Interviewer: The target is Non-histone chromosomal protein 6, and the binder is a small helical protein.
Target sequence: MPKAAAKSKTTGKVEKRRAKKDPNAPKRGLSAYMFFANEQRENVREENPGVSFGQVGKILGERWKALSDKQRAPYEAKAAADKKRYEDEKQAYNAEADEEESS
Starting binder, the first reference: SREEALRRIVRLTRELARKVENGEFNEEYMKSLMEEVTDIDWDEELWEILIAFQAFYFAGGNREELRDLKEIARSYLEEKGIL

Predicted starting complex, target first:
Amino acid sequence: MPKAAAKSKTTGKVEKRRAKKDPNAPKRGLSAYMFFANEQRENVREENPGVSFGQVGKILGERWKALSDKQRAPYEAKAAADKKRYEDEKQAYNAEADEEESS
Amino acid sequence: SREEALRRIVRLTRELARKVENGEFNEEYMKSLMEEVTDIDWDEELWEILIAFQAFYFAGGNREELRDLKEIARSYLEEKGIL
């Protein structure tokens, strides 16, 4: 009757919480700004030869703030798709661990 | 140098975390922070940390973006054996 005395298989929460440092764990998704900055970095460098990466970042930030919502939409779409990719990979990663117990 | 850049990144990330947790975060600090970030000797390997600082700045300094910045910076610093 005292079910509190039976602590059979409750230690399973440990195996997945450490996956952040697991090289096989899925990588988190990028934000819309990060997609924009990665795509536009080389254009800014070509237009401004000799400037540092810090200055390239500053220029990209100013351009990002100047974009309209319509101009940001493709990057928001990429971020949403990457978030879905991450969630799908995370779900498969967790399900694979559960499925192996039934084999 | 790369070592000097990494030392500055660690210091700024720790100070930023403390400011956010203590409620001392404000626009004057944000402007000062971004000036220091721009002055760091970034290179291609450090690029993702730079744009994570900027993403945090554009998000207005919320705690979820701070967590992302810390994870990106920590992952790189651990890979290089600094942490």
Every structure and every outcome we discuss comes from a structure prediction model, and no assay has measured any of it. The first variant carries W47Q, in the binder's helix 3. How does it fare?

Designer: It is predicted to bind worse than the reference, which stays as it is. In the reference, W47 lies against the target's A37, R41, F53, V56, G57 and L60 and hydrogen-bonds to N38. Q47 keeps only F53, touching its side chain and hydrogen-bonding to its backbone. The likely reason is that glutamine is smaller and polar, so it covers far less of this largely nonpolar patch.

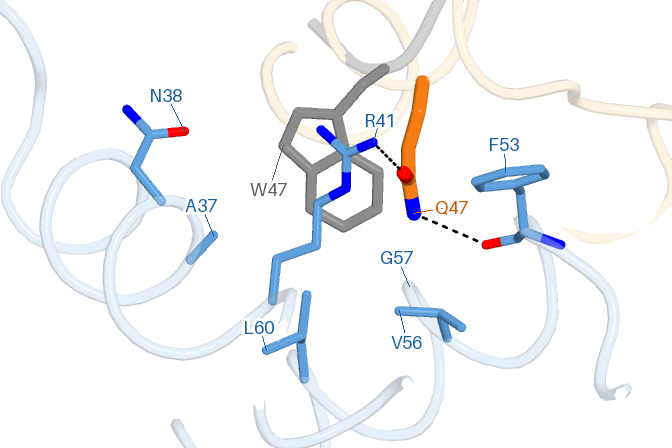
W47Q, with the old side chain in gray, the new one in orange and target residues A37, N38, R41, F53, V56, G57 and L60 in blue. Each close-up shows one of several predicted models, with close polar atoms joined by dashes; the discussion ignores those that don't recur across predictions.

Interviewer: E71Y moves us to helix 4 of the binder. What does that substitution do?

Designer: It scores about level with the reference, so it isn't carried forward. E71 only grazes the target's R28, while Y71 rests more fully against it. A plausible reading is that the tyrosine ring's added contact makes up for the lost negative charge near a positive residue.

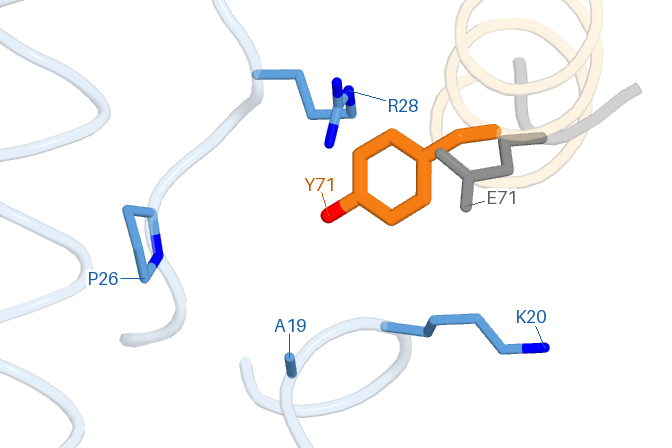
E71Y, drawn with target residues A19, K20, P26 and R28.

Interviewer: Back in helix 3, E44V replaces a charged side chain with a small nonpolar one. Better, worse or neither?

Designer: Neither: predicted affinity is essentially unchanged, and the reference stands. E44 forms a salt bridge with the target's R41 and also touches F53. V44 gives up R41 and keeps F53. Elsewhere, the binder's R67 now sits near the target's R28, a pairing of like charges. Valine's nonpolar contact with F53 may offset the lost salt bridge.

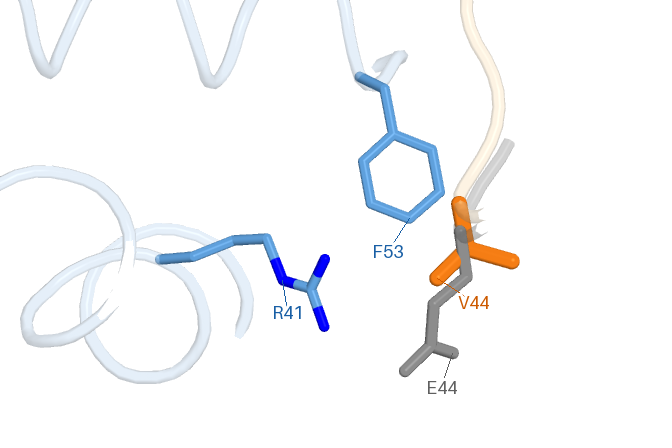
E44V, drawn with target residues R41 and F53.

Interviewer: Q54N, also in helix 3, shortens a side chain but keeps its amide. What is the result?

Designer: The model sees little difference in binding, and the reference is kept. Q54 hydrogen-bonds to the target's Y33 and to the backbone of G57, and lies against both residues. N54 loses the hydrogen bond to Y33 but retains the rest. Around it, the binder's L50 gains contact with F53, while F58 loses W64. Since asparagine has the same amide group, the surviving bond to G57 may be what keeps the variant level.

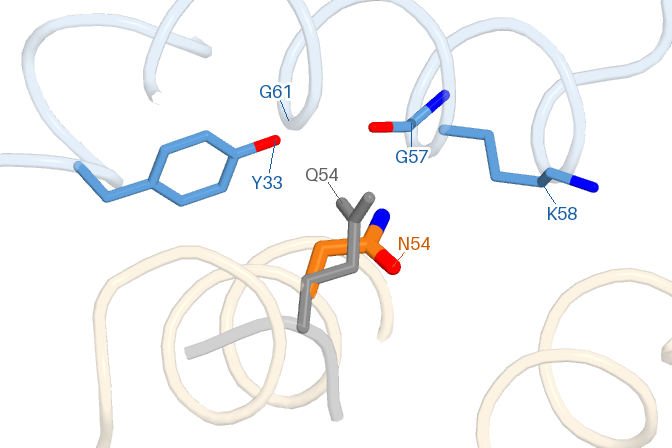
Q54N, drawn with target residues Y33, G57, K58 and G61.

Interviewer: The next variant, D68L/E71L, removes two acidic residues from helix 4. How does it compare?

Designer: It neither improves nor impairs predicted binding to any clear degree, so the reference doesn't change. D68 makes a salt bridge with the target's R28, and E71 sits lightly beside the same residue. L68 has only slight contact with R28, G29 and M34, and L71 only slight contact with R28. The pair's result suggests that the charge attraction to R28 contributes little overall, though it can't show what either leucine does alone.

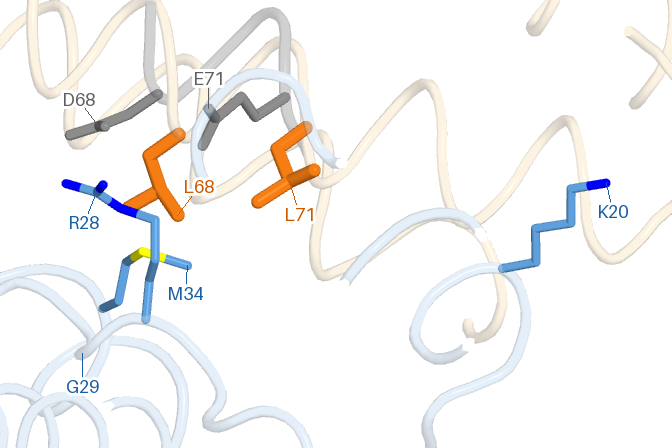
D68L/E71L, drawn with target residues K20, R28, G29 and M34.

Interviewer: Then T38F/E44A, which joins a substitution in helix 2 to one in helix 3. What happens?

Designer: This variant is predicted to stabilize the complex relative to the reference, and it becomes the new reference. T38 has no steady contact with the target, whereas F38 rests against K58. At position 44, the salt bridge to R41 disappears, and A44 makes only light contact with R41 and F53. The gain may come from the new contact at position 38, because phenylalanine offers a large nonpolar surface where threonine offered nothing. With two substitutions made together, that remains a guess.

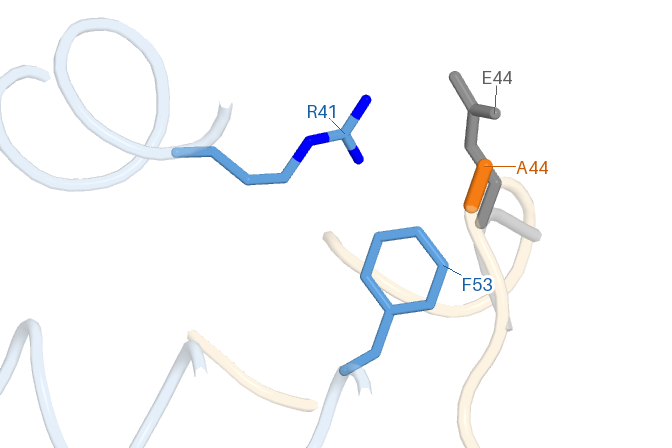
E44A, from the variant T38F/E44A, drawn with target residues R41 and F53.

Interviewer: A44E puts the glutamate back while leaving F38 in place. Does that change the picture?

Designer: Hardly: it scores about even with the reference, which keeps A44. E44 regains its salt bridge with the target's R41, yet predicted affinity doesn't noticeably rise. This variant differs from the starting design only by T38F, so it helps to separate the earlier pair. It suggests that F38 accounts for most of that gain and that position 44 matters little.

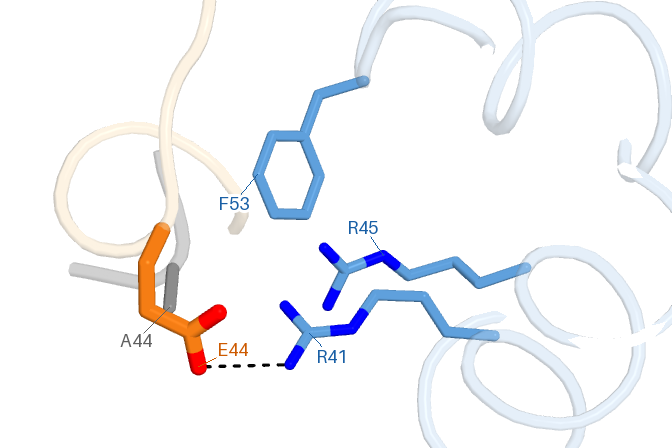
A44E, drawn with target residues R41, R45 and F53.

Interviewer: E48A trims another glutamate in helix 3. What does the model predict?

Designer: A large loss: the variant scores far below the reference and is dropped. The contacts don't readily explain the size of that drop. E48 has only slight contact with the target's L30 and M34, and A48 keeps a little of M34. The one other recorded change is that the neighboring W47 loses A37. Perhaps the smaller side chain lets W47 settle less well, but that is tentative.

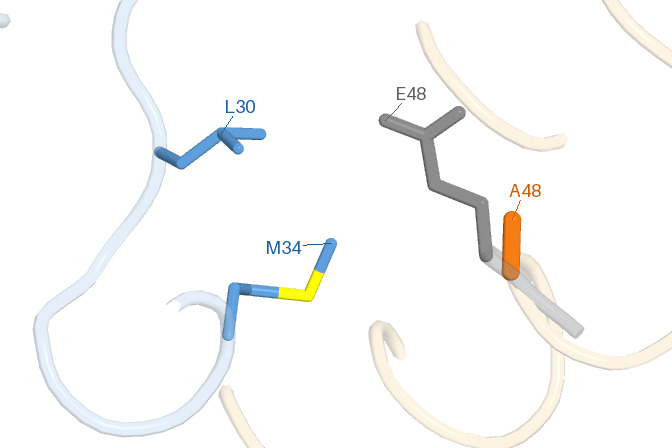
E48A, drawn with target residues L30 and M34.

Interviewer: W47H returns to the tryptophan position, this time with a smaller ring. How does histidine do?

Designer: It is predicted to impair binding, so W47 stays in the reference. H47 hydrogen-bonds to the target's R41 and to the backbone of F53, and it touches both residues. It gives up A37, N38, V56, G57 and L60, although the nearby A44 makes fuller contact with F53. As with glutamine, the new polar contacts don't seem to repay the loss of tryptophan's broad nonpolar surface.

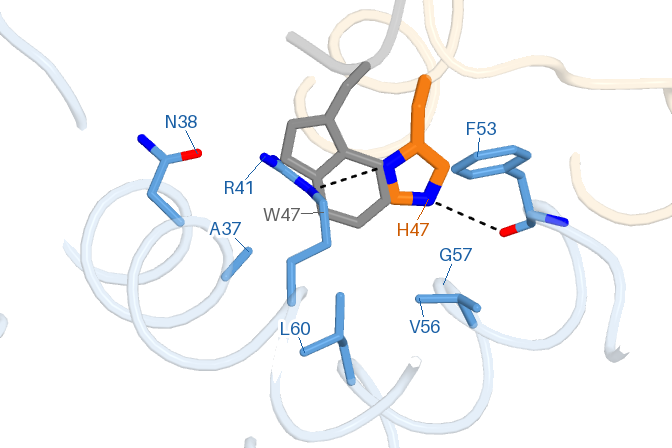
W47H, drawn with target residues A37, N38, R41, F53, V56, G57 and L60.

Interviewer: I51V/Q54L changes two helix 3 residues at once. Where does it land?

Designer: Far below the reference, which is retained. In the reference, I51 nestles against the target's Y33, M34 and A37, while Q54 holds its hydrogen bonds to Y33 and the backbone of G57. The model doesn't settle on a reliable placement for this variant, so there are no new contacts to interpret. One possible factor is that leucine can't form either of glutamine's hydrogen bonds. The share owed to valine is unknown.

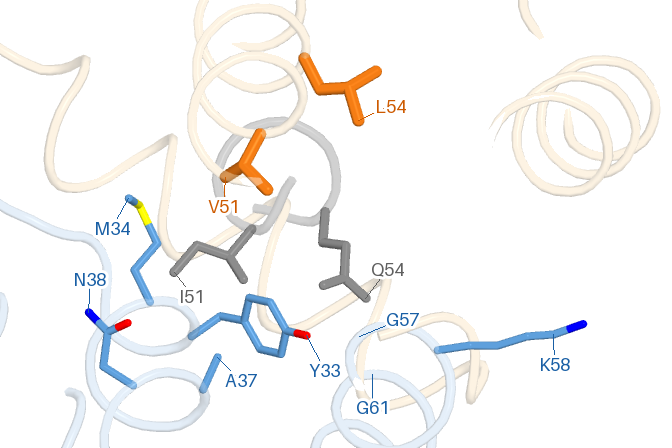
I51V/Q54L, laid onto the earlier design's pose, with target residues Y33, M34, A37, N38, G57, K58 and G61.

Interviewer: And F38Y/D43L, with one substitution in helix 2 and the other in the loop after it?

Designer: The complex is predicted to be strongly destabilized, and the reference remains. Before the change, F38 lies against the target's K58, and D43 sits at the edge of F53. Here too the model gives no trustworthy bound arrangement, so the contacts can't explain the drop. Nor can the two substitutions be told apart: tyrosine adds a polar hydroxyl, leucine removes a negative charge, and either or both could be responsible.

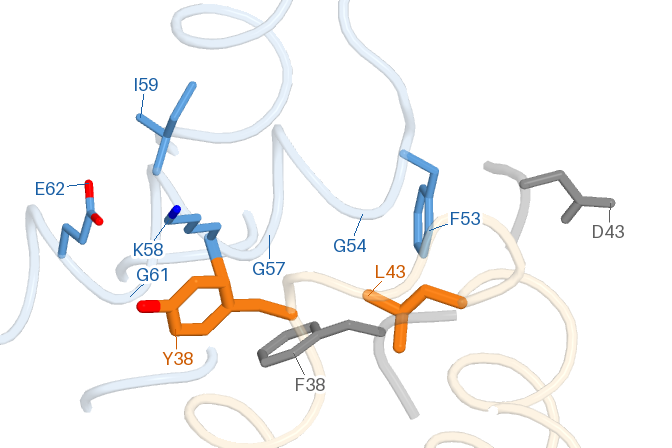
F38Y/D43L, drawn with target residues F53, G54, G57, K58, I59, G61 and E62.

Interviewer: W47F keeps an aromatic, nonpolar side chain at position 47. Is that enough?

Designer: Not according to the model, which gives it lower predicted affinity than the reference. F47 still covers the target's R41, F53, V56, G57 and L60, and A44 moves into fuller contact with F53. What goes missing is A37 and the hydrogen bond to N38. Phenylalanine is smaller than tryptophan and has no hydrogen-bonding group in its side chain, which fits both losses. The reference keeps W47.

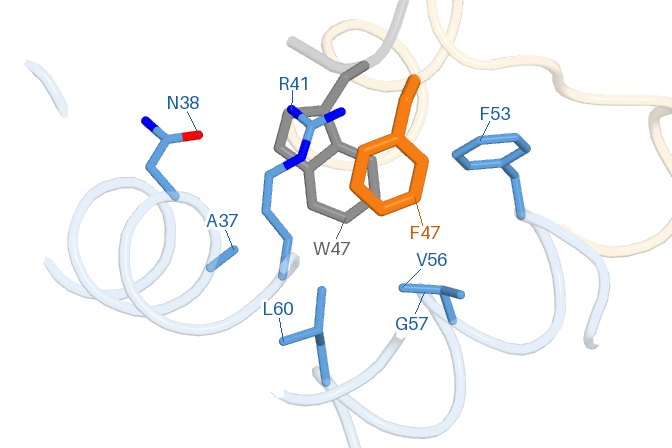
W47F, drawn with target residues A37, N38, R41, F53, V56, G57 and L60.

Interviewer: D68R reverses the charge at a helix 4 position, close to the target's own R28. What follows?

Designer: Predicted binding improves, and D68R joins the reference. The salt bridge between D68 and R28 is lost. In its place, R68 hydrogen-bonds to the backbone of G29 and lies along L30, S31 and M34. Its neighbors R67 and E71 also come into fuller contact with R28. Arginine is long as well as charged, so its extra reach across the loop probably outweighs the lost attraction to R28.

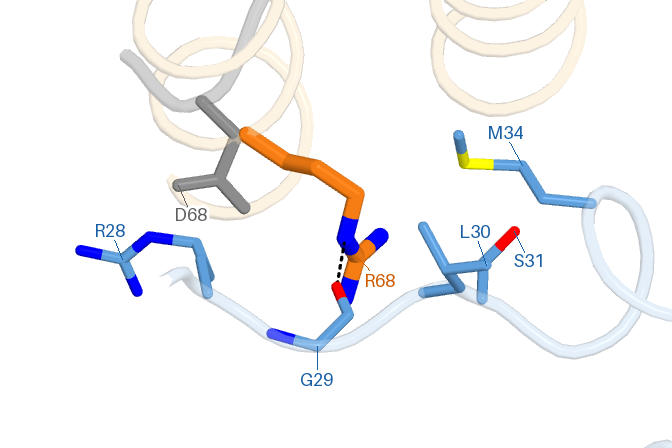
D68R, drawn with target residues R28, G29, L30, S31 and M34.

Interviewer: On this new reference, W47F/E48Q alters two neighbors in helix 3. How does the pair score?

Designer: Below the reference, so neither substitution is kept. F47 again lacks A37 and the hydrogen bond to N38. Q48 has slight contact with the target's M34 and N38, where E48 grazed L30 and M34. In helix 4, E71 exchanges its salt bridge with R28 for a hydrogen bond to that residue's backbone. The smaller F47 is a likely contributor, given the earlier W47F result, but this variant doesn't reveal the effect of E48Q.

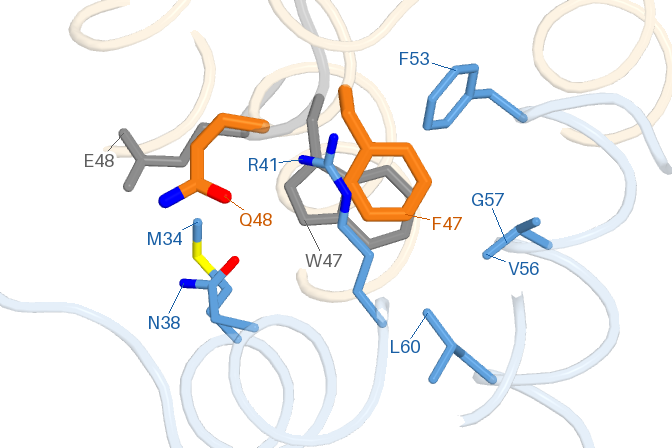
W47F/E48Q, drawn with target residues M34, N38, R41, F53, V56, G57 and L60.

Interviewer: R67L removes a positive charge from helix 4. Does the model respond?

Designer: Not appreciably; the variant scores on a par with the reference, which keeps R67. R67 lies against the target's R28 despite their matching charges. L67 holds the same contact without the repulsion. Relief of that repulsion might be expected to help, but any benefit is too small to show here.

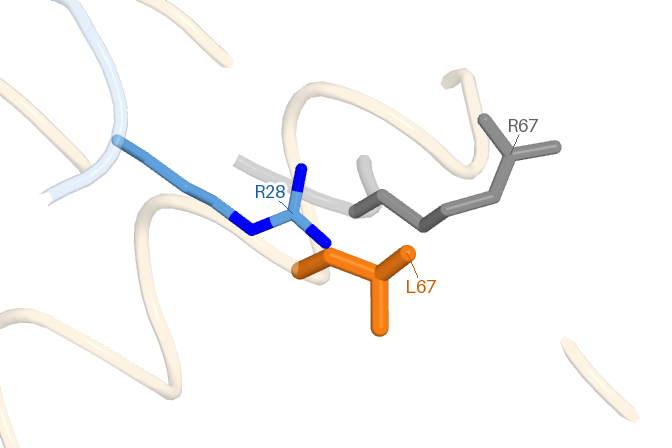
R67L, drawn with target residue R28.

Interviewer: W47F comes up again, alone, now with R68 in the background. Is the answer any different?

Designer: No, it is once more predicted to bind worse, and W47 stays. The contacts repeat the earlier pattern: F47 keeps R41, F53, V56, G57 and L60 but loses A37 and the hydrogen bond to N38. The smaller ring appears to fall short with either residue at position 68.

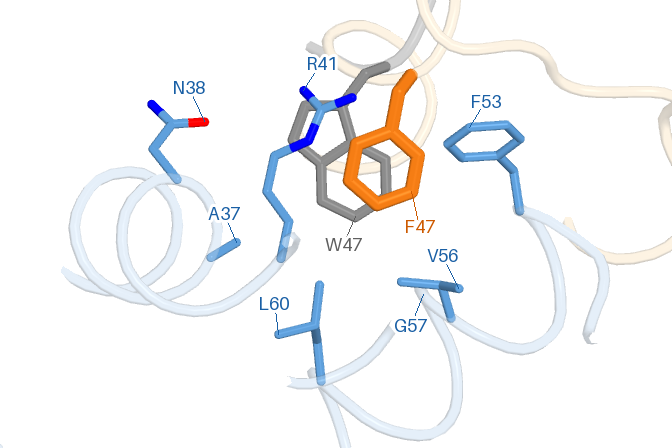
W47F on the updated reference, drawn with target residues A37, N38, R41, F53, V56, G57 and L60.

Interviewer: I51W/F58Y places a larger side chain at 51 and a hydroxyl at 58, both in helix 3. What is the verdict?

Designer: Much worse: the variant scores far below the reference and isn't adopted. W51 touches the target's M34, A37, R41 and L60 and takes over the hydrogen bond to N38. W47 loses that bond, along with A37 and G57, and turns up against R45 and the backbone of F53 instead. E48 gains contact with M34, and Y58 keeps every contact F58 had, with Y33, G61, W64 and K65. The bulk of W51 probably crowds W47 out of its place, though a cost from F58Y can't be excluded.

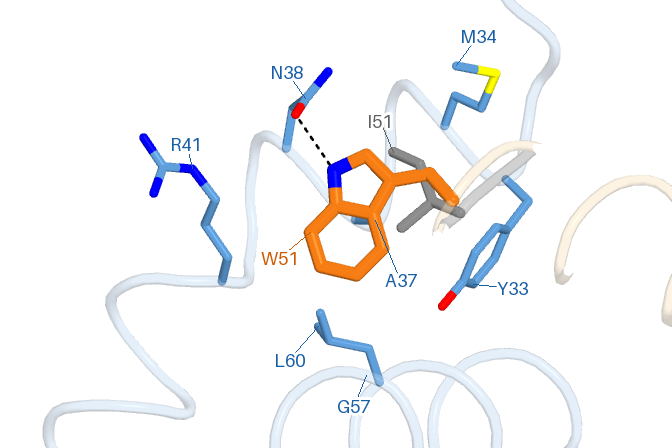
I51W, from the variant I51W/F58Y, drawn with target residues Y33, M34, A37, N38, R41, G57 and L60.

Interviewer: Which design stands as the overall best?

Designer: It is the reference carrying T38F/E44A and D68R, and it scores far above the starting design.
Final binder: SREEALRRIVRLTRELARKVENGEFNEEYMKSLMEEVFDIDWDAELWEILIAFQAFYFAGGNREELRRLKEIARSYLEEKGIL

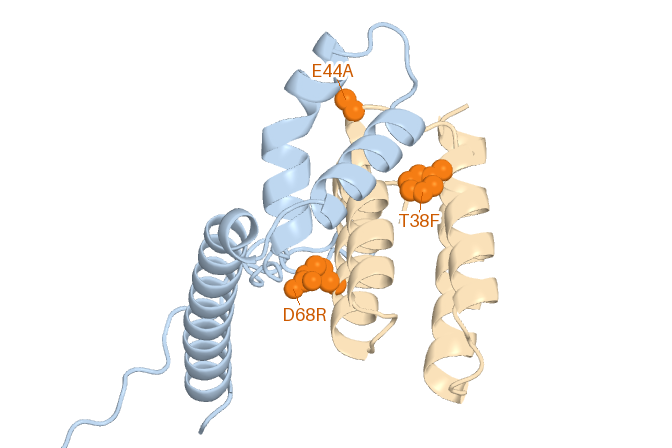
The whole final complex, with the target in pale blue, the binder in pale orange and the side chains that differ from the start as orange spheres.

Interviewer: What, then, does this target want from a binder?

Designer: Above all, the predictions favor a broad aromatic side chain at the center of helix 3. W47 spans A37 to L60 on the target and bonds to N38, and glutamine, histidine and phenylalanine all score lower there. Beside it, I51 fills a nonpolar spot formed by Y33, M34 and A37. Both variants that change it fare far worse, but each carries a second substitution, so keeping isoleucine is the cautious choice.

Position 54 favors a side chain that can hydrogen-bond to the backbone of G57. Asparagine matches glutamine, while leucine appears only in a failing pair. F58 covers Y33, G61, W64 and K65, and tyrosine's effect there is unresolved. E48 is worth keeping, since alanine costs a great deal for reasons the contacts don't make clear.

At the edges, a large nonpolar residue at 38, resting against K58, is probably helpful. A long arginine at 68 that reaches the loop from G29 to S31 is also favored. Positions 44, 67 and 71 look tolerant: charged and nonpolar side chains score much alike there, though leucine at 71 was seen only alongside D68L.

The main things to avoid are shrinking W47, crowding it from position 51, and counting on a salt bridge to R28 or R41 to raise predicted affinity by itself.